# Tuning an antibody Fv against a Mesorhizobium RNA ligase family protein

Target, an RNA ligase family protein from Mesorhizobium: MSKRAKVNGGRLEFIPPQIPTPVERLPEDEGWVHEANLDGYRTQLIINNGAVRLYSKNGRDWTTKYWPIALAVDLPCRTAILDGEVIVPGEQGAPDCPALEAAIWNEPSRLVFVAFDILHLDGRDLASLPLLQRKHALWQLIEPGLGKIQYSEHFQGSALAIFRTGGKMGLEGIISKRADSRYRSGPSETWLKAKYFEEADF

Starting Fv, numbered sequentially along each chain: VH: QVQLQQPGTELVNPGASLKMSCKTSGYTFTNYVMHWVKQTPGQGLEWIGAISIYTGRTSYSQKFKGKATLTTDTSSSTAYMQLSSLTSEDSAVYYCARKGHRAFKYWGQGTSVTVSS VL: QIVLTQSPSSLAVSVGEKVTLSCKSSQSLFLIFALRNSLAWYQQKSGRSPKLLLHWASTRESGVPDRFTGSGSGTDFTLTISSVKAEDLAVYYCQQSYDNTITFGGGTKLEIK

Folding the sequences together gives this model.
């Protein structure tokens, strides 16, 4: 197992992302935490001894398109693999997909990478750790840093109550993640997503 | 216990440069960013800039580009700010500060700089 | 640049009174990836460095008395002291950290009659 997941000390490789499963109703029990569904471009950011690469969800190298993010990376680590989304903050901070496509093309300095997971840090494979331990390590890495790398907050409690807080501000949905789950590439029952159309559905 | 220690008072001549220190303890110096803030009676609190200890990268408020230079000495866990070409408008209290929860949780006691006119 | 405007610039109250301090931002401070507003409140007593009271607009720092409460969203924020004590004599500042820039309000000086 370790040899097949081996990370070269000087080089790291793309890990296919974990994919949330759409559901109609998000879980309410204590084993889950909830995050804003950012609806940007899923992106993996790899730091390798000062070199920064950014990969799309399909493993295509988008570093040149995201060059202002790559140059702004300023984290206290030698090596890391971060999982997140590239967004452009919309009016009042909400993501804006048409603005995202335009910003990538014309104004890449507006782009922000919002990280919600970490898979590798300084030679350690973190994917086998529980989600909350991974997010805690990610928070410690990002919170003190500068620049365009942001942390996606997670919340306990009612997913619907969390959605109501953000829905007025353009939040389209919630991703619920099992707090003790390991990171696993591909479709997942431990990451669930739902969209809410509050005024249309009620 | 996180501590940021600054010299209390500096008296300097116009036109000179001043390098002030912020000596840290109680945390891993290289894991954090150091911020600097100016305080004057008329302009209140102004963010000057920040330095990442690990990478050495700096970011400056536009107002302070060319005025302030941020450096570090990791062997002594000390951050520095140098102010150049001092004028009476540089007379202020200067703080070093470190973030917690997106806000400045830890502050130095401040260095009071007086530029003689 | 995001401008924070605090009001009043100063006020004097008696011990036990309720105090409400305003901070208005030139743009929304709401962060969608945090579902919270990126605003902090500080207390600064004469001769001392600022002390963080609240972050995320309404979250009290450890050790801060529960008479200090923060409220508001978007552009309009309030710090309330429910029953002022003599030790609350200070200048109060708000601060935003919405984007990579950091700005402070002009401060509100609270005096005790």
């Amino acid at each position: 197992m370790s040899k097949r997941a081996k990370v070269n000390g000087g080089r790291l490789e793309f890990i296919p992302p974990q994919i949330p499963t759409p559901v109609e109703r998000l879980p309410e029990d204590e084993g889950w935490v909830h995050e804003a569904n950012l609806d940007g471009y899923r992106t993996q950011l790899i730091i390798n001894n000062g070199a920064v690469r950014l990969y799309s969800k399909n493993g295509r190298d988008w570093t040149t398109k995201y060059w202002p993010i790559a140059l702004a990376v300023d984290l206290p680590c030698r090596t890391a693999i971060l999982d997140g989304e590239v967004i452009v903050p919309g009016e009042q901070g909400a993501p804006d997909c048409p603005a995202l496509e335009a910003a990538i093309w014309n104004e890449p300095s507006r782009l922000v990478f919002v990280a919600f997971d970490i898979l590798h840090l300084d030679g350690r494979d973190l994917a086998s750790l529980p989600l909350l331990q991974r997010k805690h390590a990610l928070w410690q890495l990002i919170e003190p840093g500068l620049g365009k790398i942001q942390y996606s907050e997670h919340f306990q409690g009612s997913a619907l109550a969390i959605f109501r807080t953000g829905g007025k501000m353009g939040l389209e949905g919630i991703i619920s993640k099992r707090a003790d789950s390991r990171y696993r590439s591909g479709p997942s029952e431990t990451w669930l997503k739902a969209k809410y159309f509050e005024e249309a559905d009620f | 216990q996180v501590q940021l220690q600054q010299p209390g008072t500096e008296l300097v001549n116009p036109g000179a440069s001043l390098k002030m220190s912020c000596k840290t303890s109680g945390y891993t110096f290289t894991n954090y960013v150091m911020h600097w803030v100016k305080q004057t009676p008329g302009q209140g609190l102004e963010w000057i800039g920040a330095i990442s200890i690990y990478t050495g990268r700096t970011s400056y408020s536009q107002k302070f580009k060319g005025k302030a230079t941020l450096t570090t000495d990791t062997s002594s866990s000390t951050a520095y700010m140098q102010l150049s070409s001092l004028t009476s408008e540089d007379s202020a209290v200067y703080y070093c500060a470190r973030k917690g929860h997106r806000a400045f949780k830890y502050w130095g006691q401040g260095t009071s700089v007086t530029v003689s006119s | 640049q995001i401008v924070l405007t605090q009001s009043p610039s100063s006020l004097a109250v008696s011990v036990g009174e309720k105090v409400t301090l305003s901070c208005k931002s030139s743009q929304s401070l709401f962060l969608i990836f945090a579902l919270r507003n990126s605003l902090a409140w500080y207390q600064q007593k004469s001769g001392r460095s600022p002390k963080l009271l609240l972050h995320w607009a309404s979250t009290r720092e450890s050790g801060v008395p529960d008479r200090f409460t923060g409220s508001g969203s978007g552009t309009d924020f309030t710090l309330t002291i429910s029953s002022v004590k003599a030790e609350d004599l200070a200048v109060y500042y708000c601060q935003q950290s919405y984007d990579n820039t950091i700005t402070f309000g002009g401060g509100t000086k609270l005096e005790i009659k």

All structures and binding effects here are computed estimates that only experiments could confirm.

## Round 1

Here is the call for VH T55I + VL F30L + VL A34L: predicted binding was far down. The Fv adopted a different pose, losing the VH T55 hydrogen bond to target D74 and the VL F30 contact with target M169. VL L34 lay against target Q140 and L141, whereas alanine had met E153. No single change could be blamed.

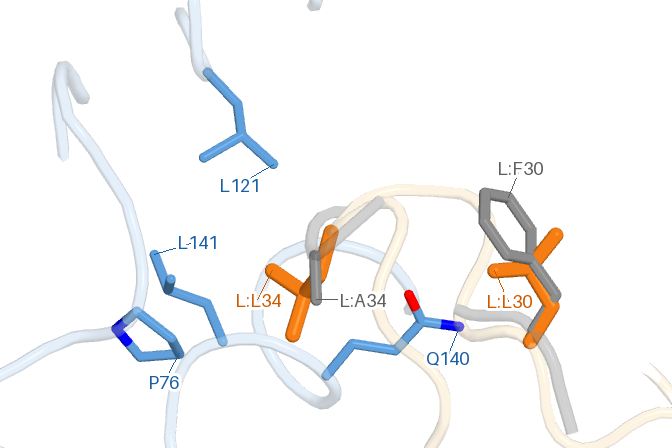
VL A34L and F30L near target Q140 and L141, with the old binder laid onto the new pose (old side chains gray, new orange, target blue). Dashes in these pictures mark polar contacts in a single prediction; the text follows the consensus of the predictions, so the two can differ.

## Round 2

On the matter of VH Y54W + VL S28T + VL R36S, modelled binding suffered. VH W54 kept tyrosine's contacts with target P76 and C77 and added L75, while VL position 28 stayed free of lasting contacts. VL R36S gave up a salt bridge to target E153 and packing on F155, plausibly the main cost.

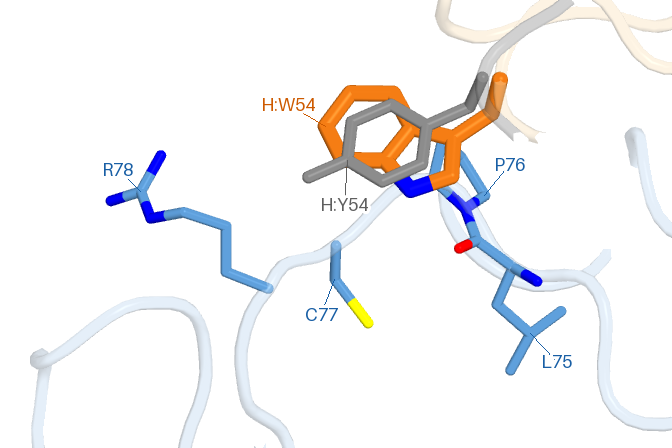
VH Y54W with target L75, P76, C77 and R78.

## Round 3

With VH V33A + VH G100E + VL F33W engineered in, the target was predicted to find the Fv a tighter partner. This became the template.

VL W33, in CDR-L1, kept phenylalanine's contacts with target L38, V114 and Q150 and its backbone hydrogen bond to E153, and also reached I87 and P89. The larger ring may have filled this mostly hydrophobic patch better, though it was never tested alone. VH A33 held target L146 but released P144 and G145, and VH E100 only grazed the target.

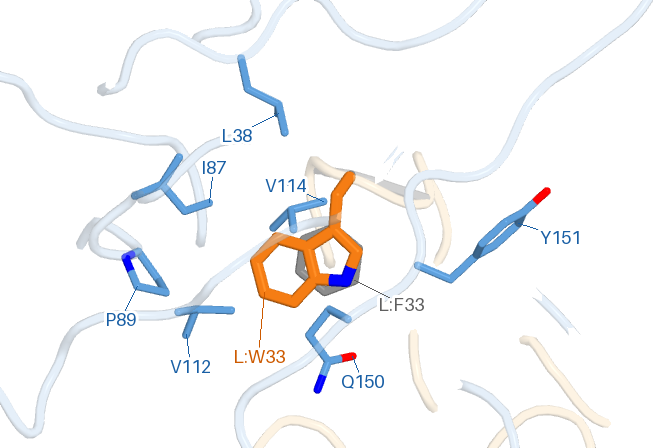
VL F33W among target L38, I87, P89, V114 and Q150.

## Round 4

Binding was modelled for VH T55V, which hurt it. Both side chains rested against target D74 from CDR-H2. Threonine's hydroxyl may suit an acidic neighbor better than valine's methyl, but it made no hydrogen bond to D74 in this template, so the explanation is tentative.

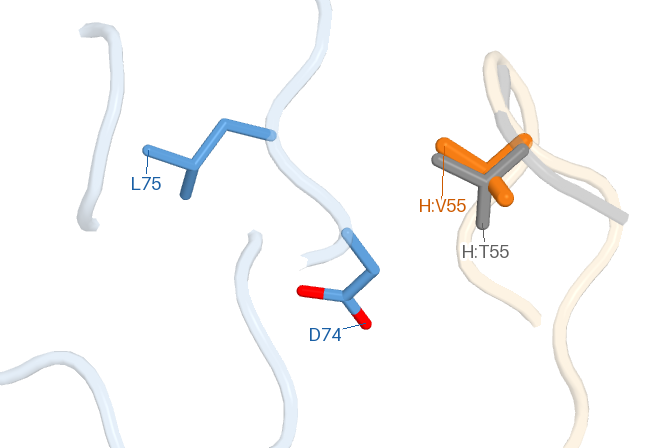
VH T55V beside target D74 and L75.

## Round 5

Comment attached to VH A50V + VH Y54Q + VL F30W: seemed to hurt predicted binding badly. VH V50 still touched target L146, and VL W30 added T165 to the existing M169 contact. VH Q54 kept target P76 but lost C77 and a hydrogen bond to the R78 backbone. VH Y32 and A33 also let go of target P144 and L146, suggesting a broader loosening of the VH grip.

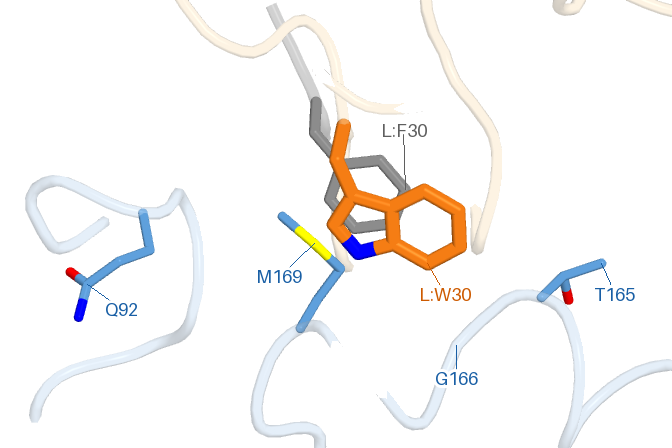
VL F30W near target T165, G166 and M169.

## Round 6

The call for VH I51L: predicted binding was flat. Either isomer only brushed target L146. The VH R102 backbone hydrogen bond to target E143 disappeared, as did VL contacts with target L38 (from I32) and P89 (from W33), so these looked dispensable.

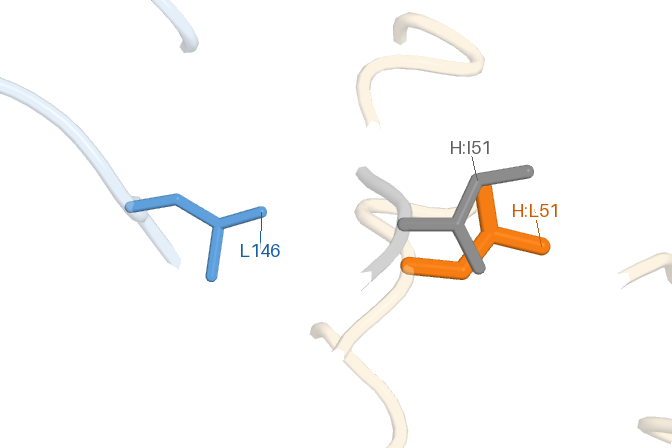
VH I51L next to target L146.

## Round 7

As for VH S52D + VH R102Q + VL W56R, computed binding suffered greatly. The complex could not be placed reliably, leaving no new contacts to interpret. Previously, VH S52 had touched target L146, VH R102 had hydrogen-bonded to E143 and Q150, and VL W56 had skimmed E153. An aspartate near target D74 might be repelled, but that is conjecture.

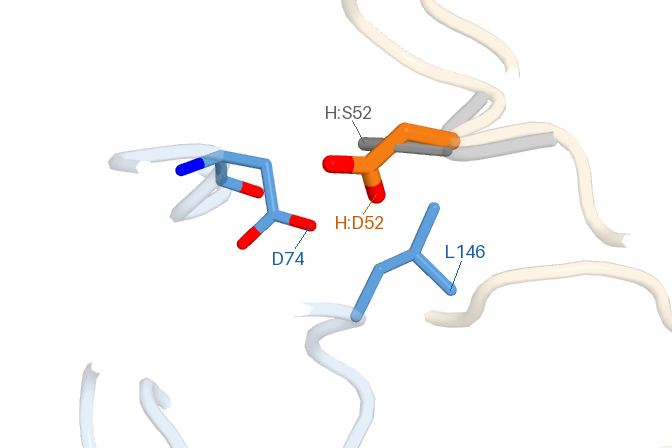
VH S52D near target D74 and L146, with the variant laid onto the earlier design's pose.

## Round 8

Given VL F30Y, the target was expected to find the Fv an essentially unchanged partner. Tyrosine kept target M169 and added G166, while VL L35 traded target F155 for I162. The extra hydroxyl found no hydrogen bond, which may be why it offered nothing.

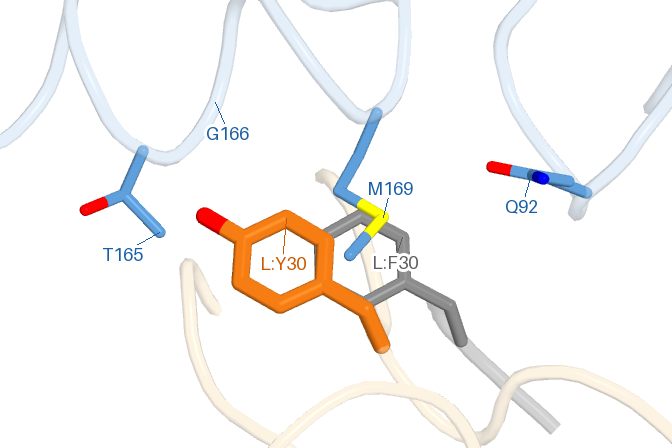
VL F30Y by target G166 and M169.

## Round 9

Binding was evaluated for VH Y54R, which lowered the prediction. Arginine retained target P76 but lost C77 and the hydrogen bond to the R78 backbone. In this pose, a flat ring probably covered the proline-containing loop better than a flexible, charged chain.

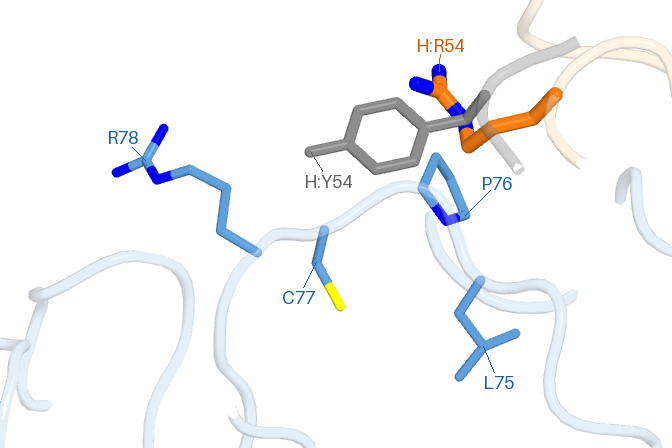
VH Y54R against target P76, C77 and R78.

## Round 10

Comment on VH Y54S + VH R57F + VL Y98F: seemed not to matter for predicted binding. The pose nevertheless shifted. VH S54 lost tyrosine's contacts, while VH F57 replaced hydrogen bonds to the target L71 and V73 backbone with packing on D74, L75, P76 and G145. One ring may have compensated for the other on this loop. VL position 98 stayed peripheral.

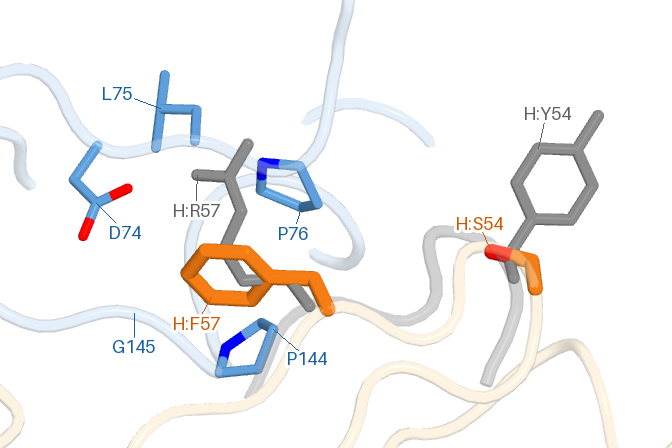
VH R57F and Y54S around target D74, L75, P76 and G145, with the old binder laid onto the new pose.

## Round 11

Here is the call for VH S52M: predicted binding was up, making this the new template. Serine had touched target L146, whereas methionine stretched to D74 and P76. Its long, uncharged side chain likely supplied packing that serine could not, outweighing a lost hydrogen bond from VH R57 to the target V73 backbone.

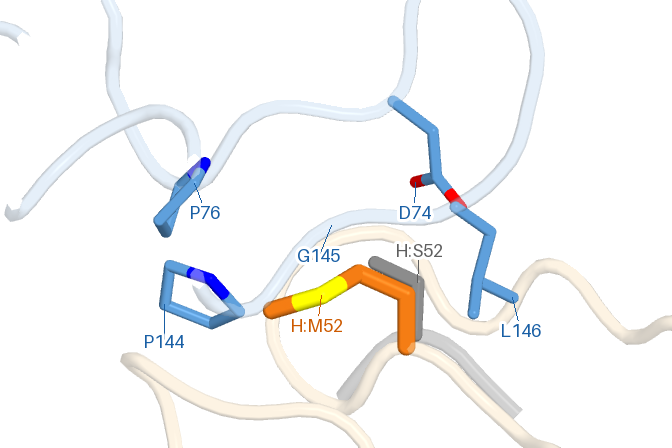
VH S52M with target D74, P76 and L146.

## Round 12

On the matter of VH Y54P + VH R102K + VL I32Y, modelled binding suffered heavily. VH P54 largely withdrew from target P76 and C77, VH M52 lost P76 too, and VH K102 lacked arginine's hydrogen bond to target Q150. VL Y32 made broader contacts than isoleucine, including backbone hydrogen bonds to target N37 and E172, but neighboring VL W33 lost L38 and P89. The tyrosine may have crowded its neighbor.

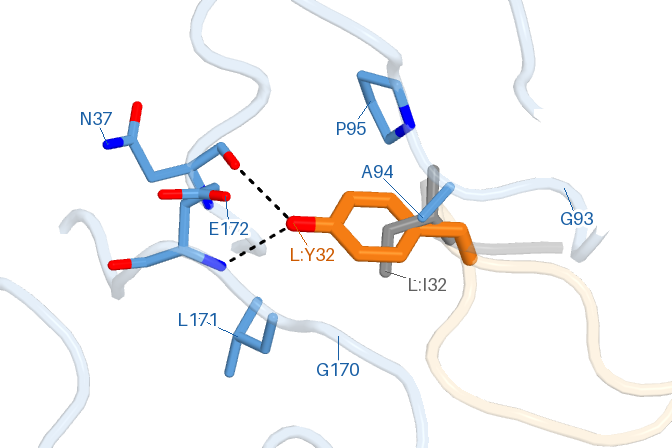
VL I32Y among target N37, A94, P95, L171 and E172.

## Round 13

With VL F30L + VL A34E + VL Y98F built in, the target was predicted to find the Fv a looser partner. VL L30 kept target M169 but lost G166, and VL F98 picked up G93. Alanine at VL 34 had sat against target E153, while glutamate made only glancing contacts, possibly because the two acids repelled.

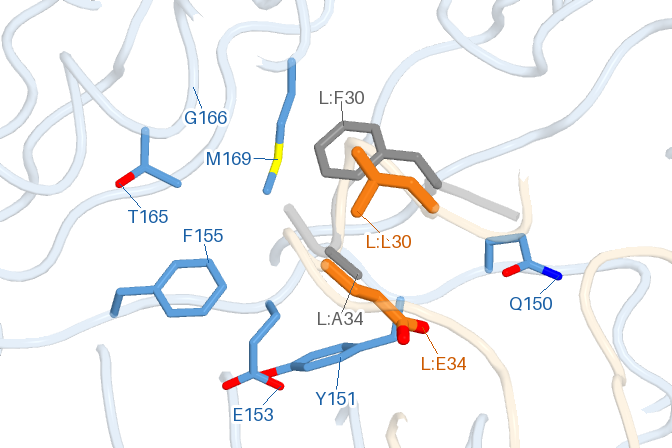
VL F30L and A34E near target E153, F155, G166 and M169.

## Round 14

Binding was computed for VL N100E, which neither helped nor hurt. This CDR-L3 residue moved from target G147 to L146. VH R57 gained a salt bridge to target D74, but VH T55 lost its hydrogen bond there, perhaps an even trade. The template stayed as it was.

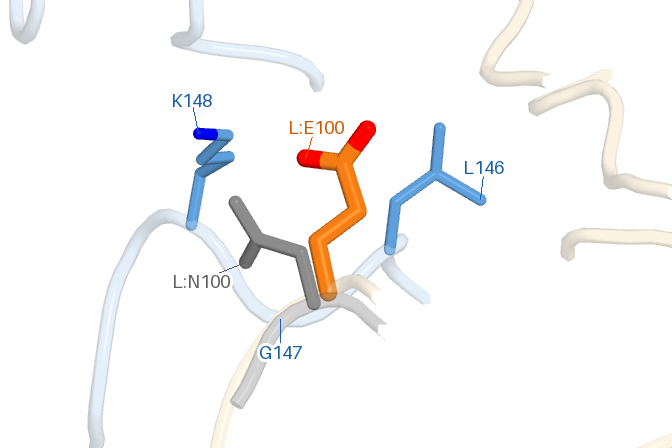
VL N100E beside target L146, G147 and K148.

## Round 15

Comment attached to VH R102Y + VL A34M + VL N100E: seemed to help predicted binding. All three were kept.

In CDR-H3, VH Y102 exchanged arginine's hydrogen bond to target Q150 for packing on W139, which VH H101 released. VL M34 kept target E153 and extended to W139 and Y151, so both chains now brought nonpolar surface to that tryptophan. VL E100 again touched target L146. Since it had been neutral alone, the gain probably involved one or both of the other changes.

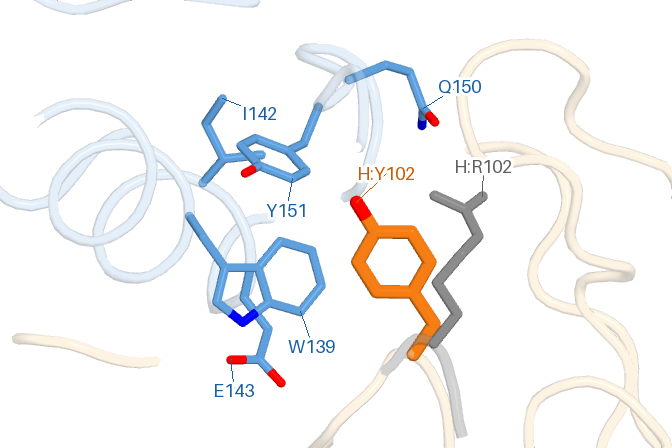
VH R102Y with target W139, E143 and Q150.

## The best design and what the target wants

The round 15 design was the best overall, with a confidently modelled interface and far better predicted binding than the start. It carried VH V33A + G100E + S52M + R102Y and VL F33W + A34M + N100E.

Final Fv: VH: QVQLQQPGTELVNPGASLKMSCKTSGYTFTNYAMHWVKQTPGQGLEWIGAIMIYTGRTSYSQKFKGKATLTTDTSSSTAYMQLSSLTSEDSAVYYCARKEHYAFKYWGQGTSVTVSS VL: QIVLTQSPSSLAVSVGEKVTLSCKSSQSLFLIWMLRNSLAWYQQKSGRSPKLLLHWASTRESGVPDRFTGSGSGTDFTLTISSVKAEDLAVYYCQQSYDETITFGGGTKLEIK

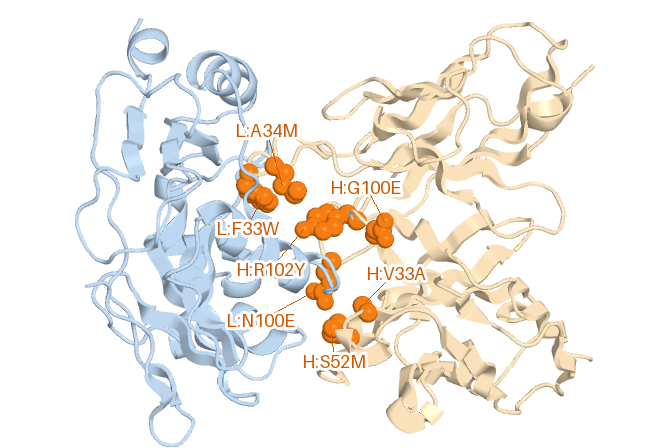
The whole final complex, with the target pale blue, the binder pale orange and side chains that differ from the start as orange spheres.

The predictions favored covering the target's D74–R78 loop with CDR-H2. Methionine at VH 52 had the clearest support, having helped alone. Tyrosine beat arginine at VH 54, and threonine beat valine at VH 55. Removing the VH 54 ring was tolerated only in the variant with phenylalanine at VH 57.

Elsewhere, the favored designs put a large aromatic at VL 33 against target L38, I87 and V114, and methionine at VL 34 with tyrosine at VH 102 against target W139. These preferences came from combined changes and are less certain. Phenylalanine and tyrosine served equally at VL 30, beside target M169.

The predictions also suggested avoiding acids at VH 52 and VL 34, near target D74 and E153, and keeping VL R36, though none of these changes was tested alone. Extra contacts did not guarantee a gain, particularly when existing packing was lost along the way.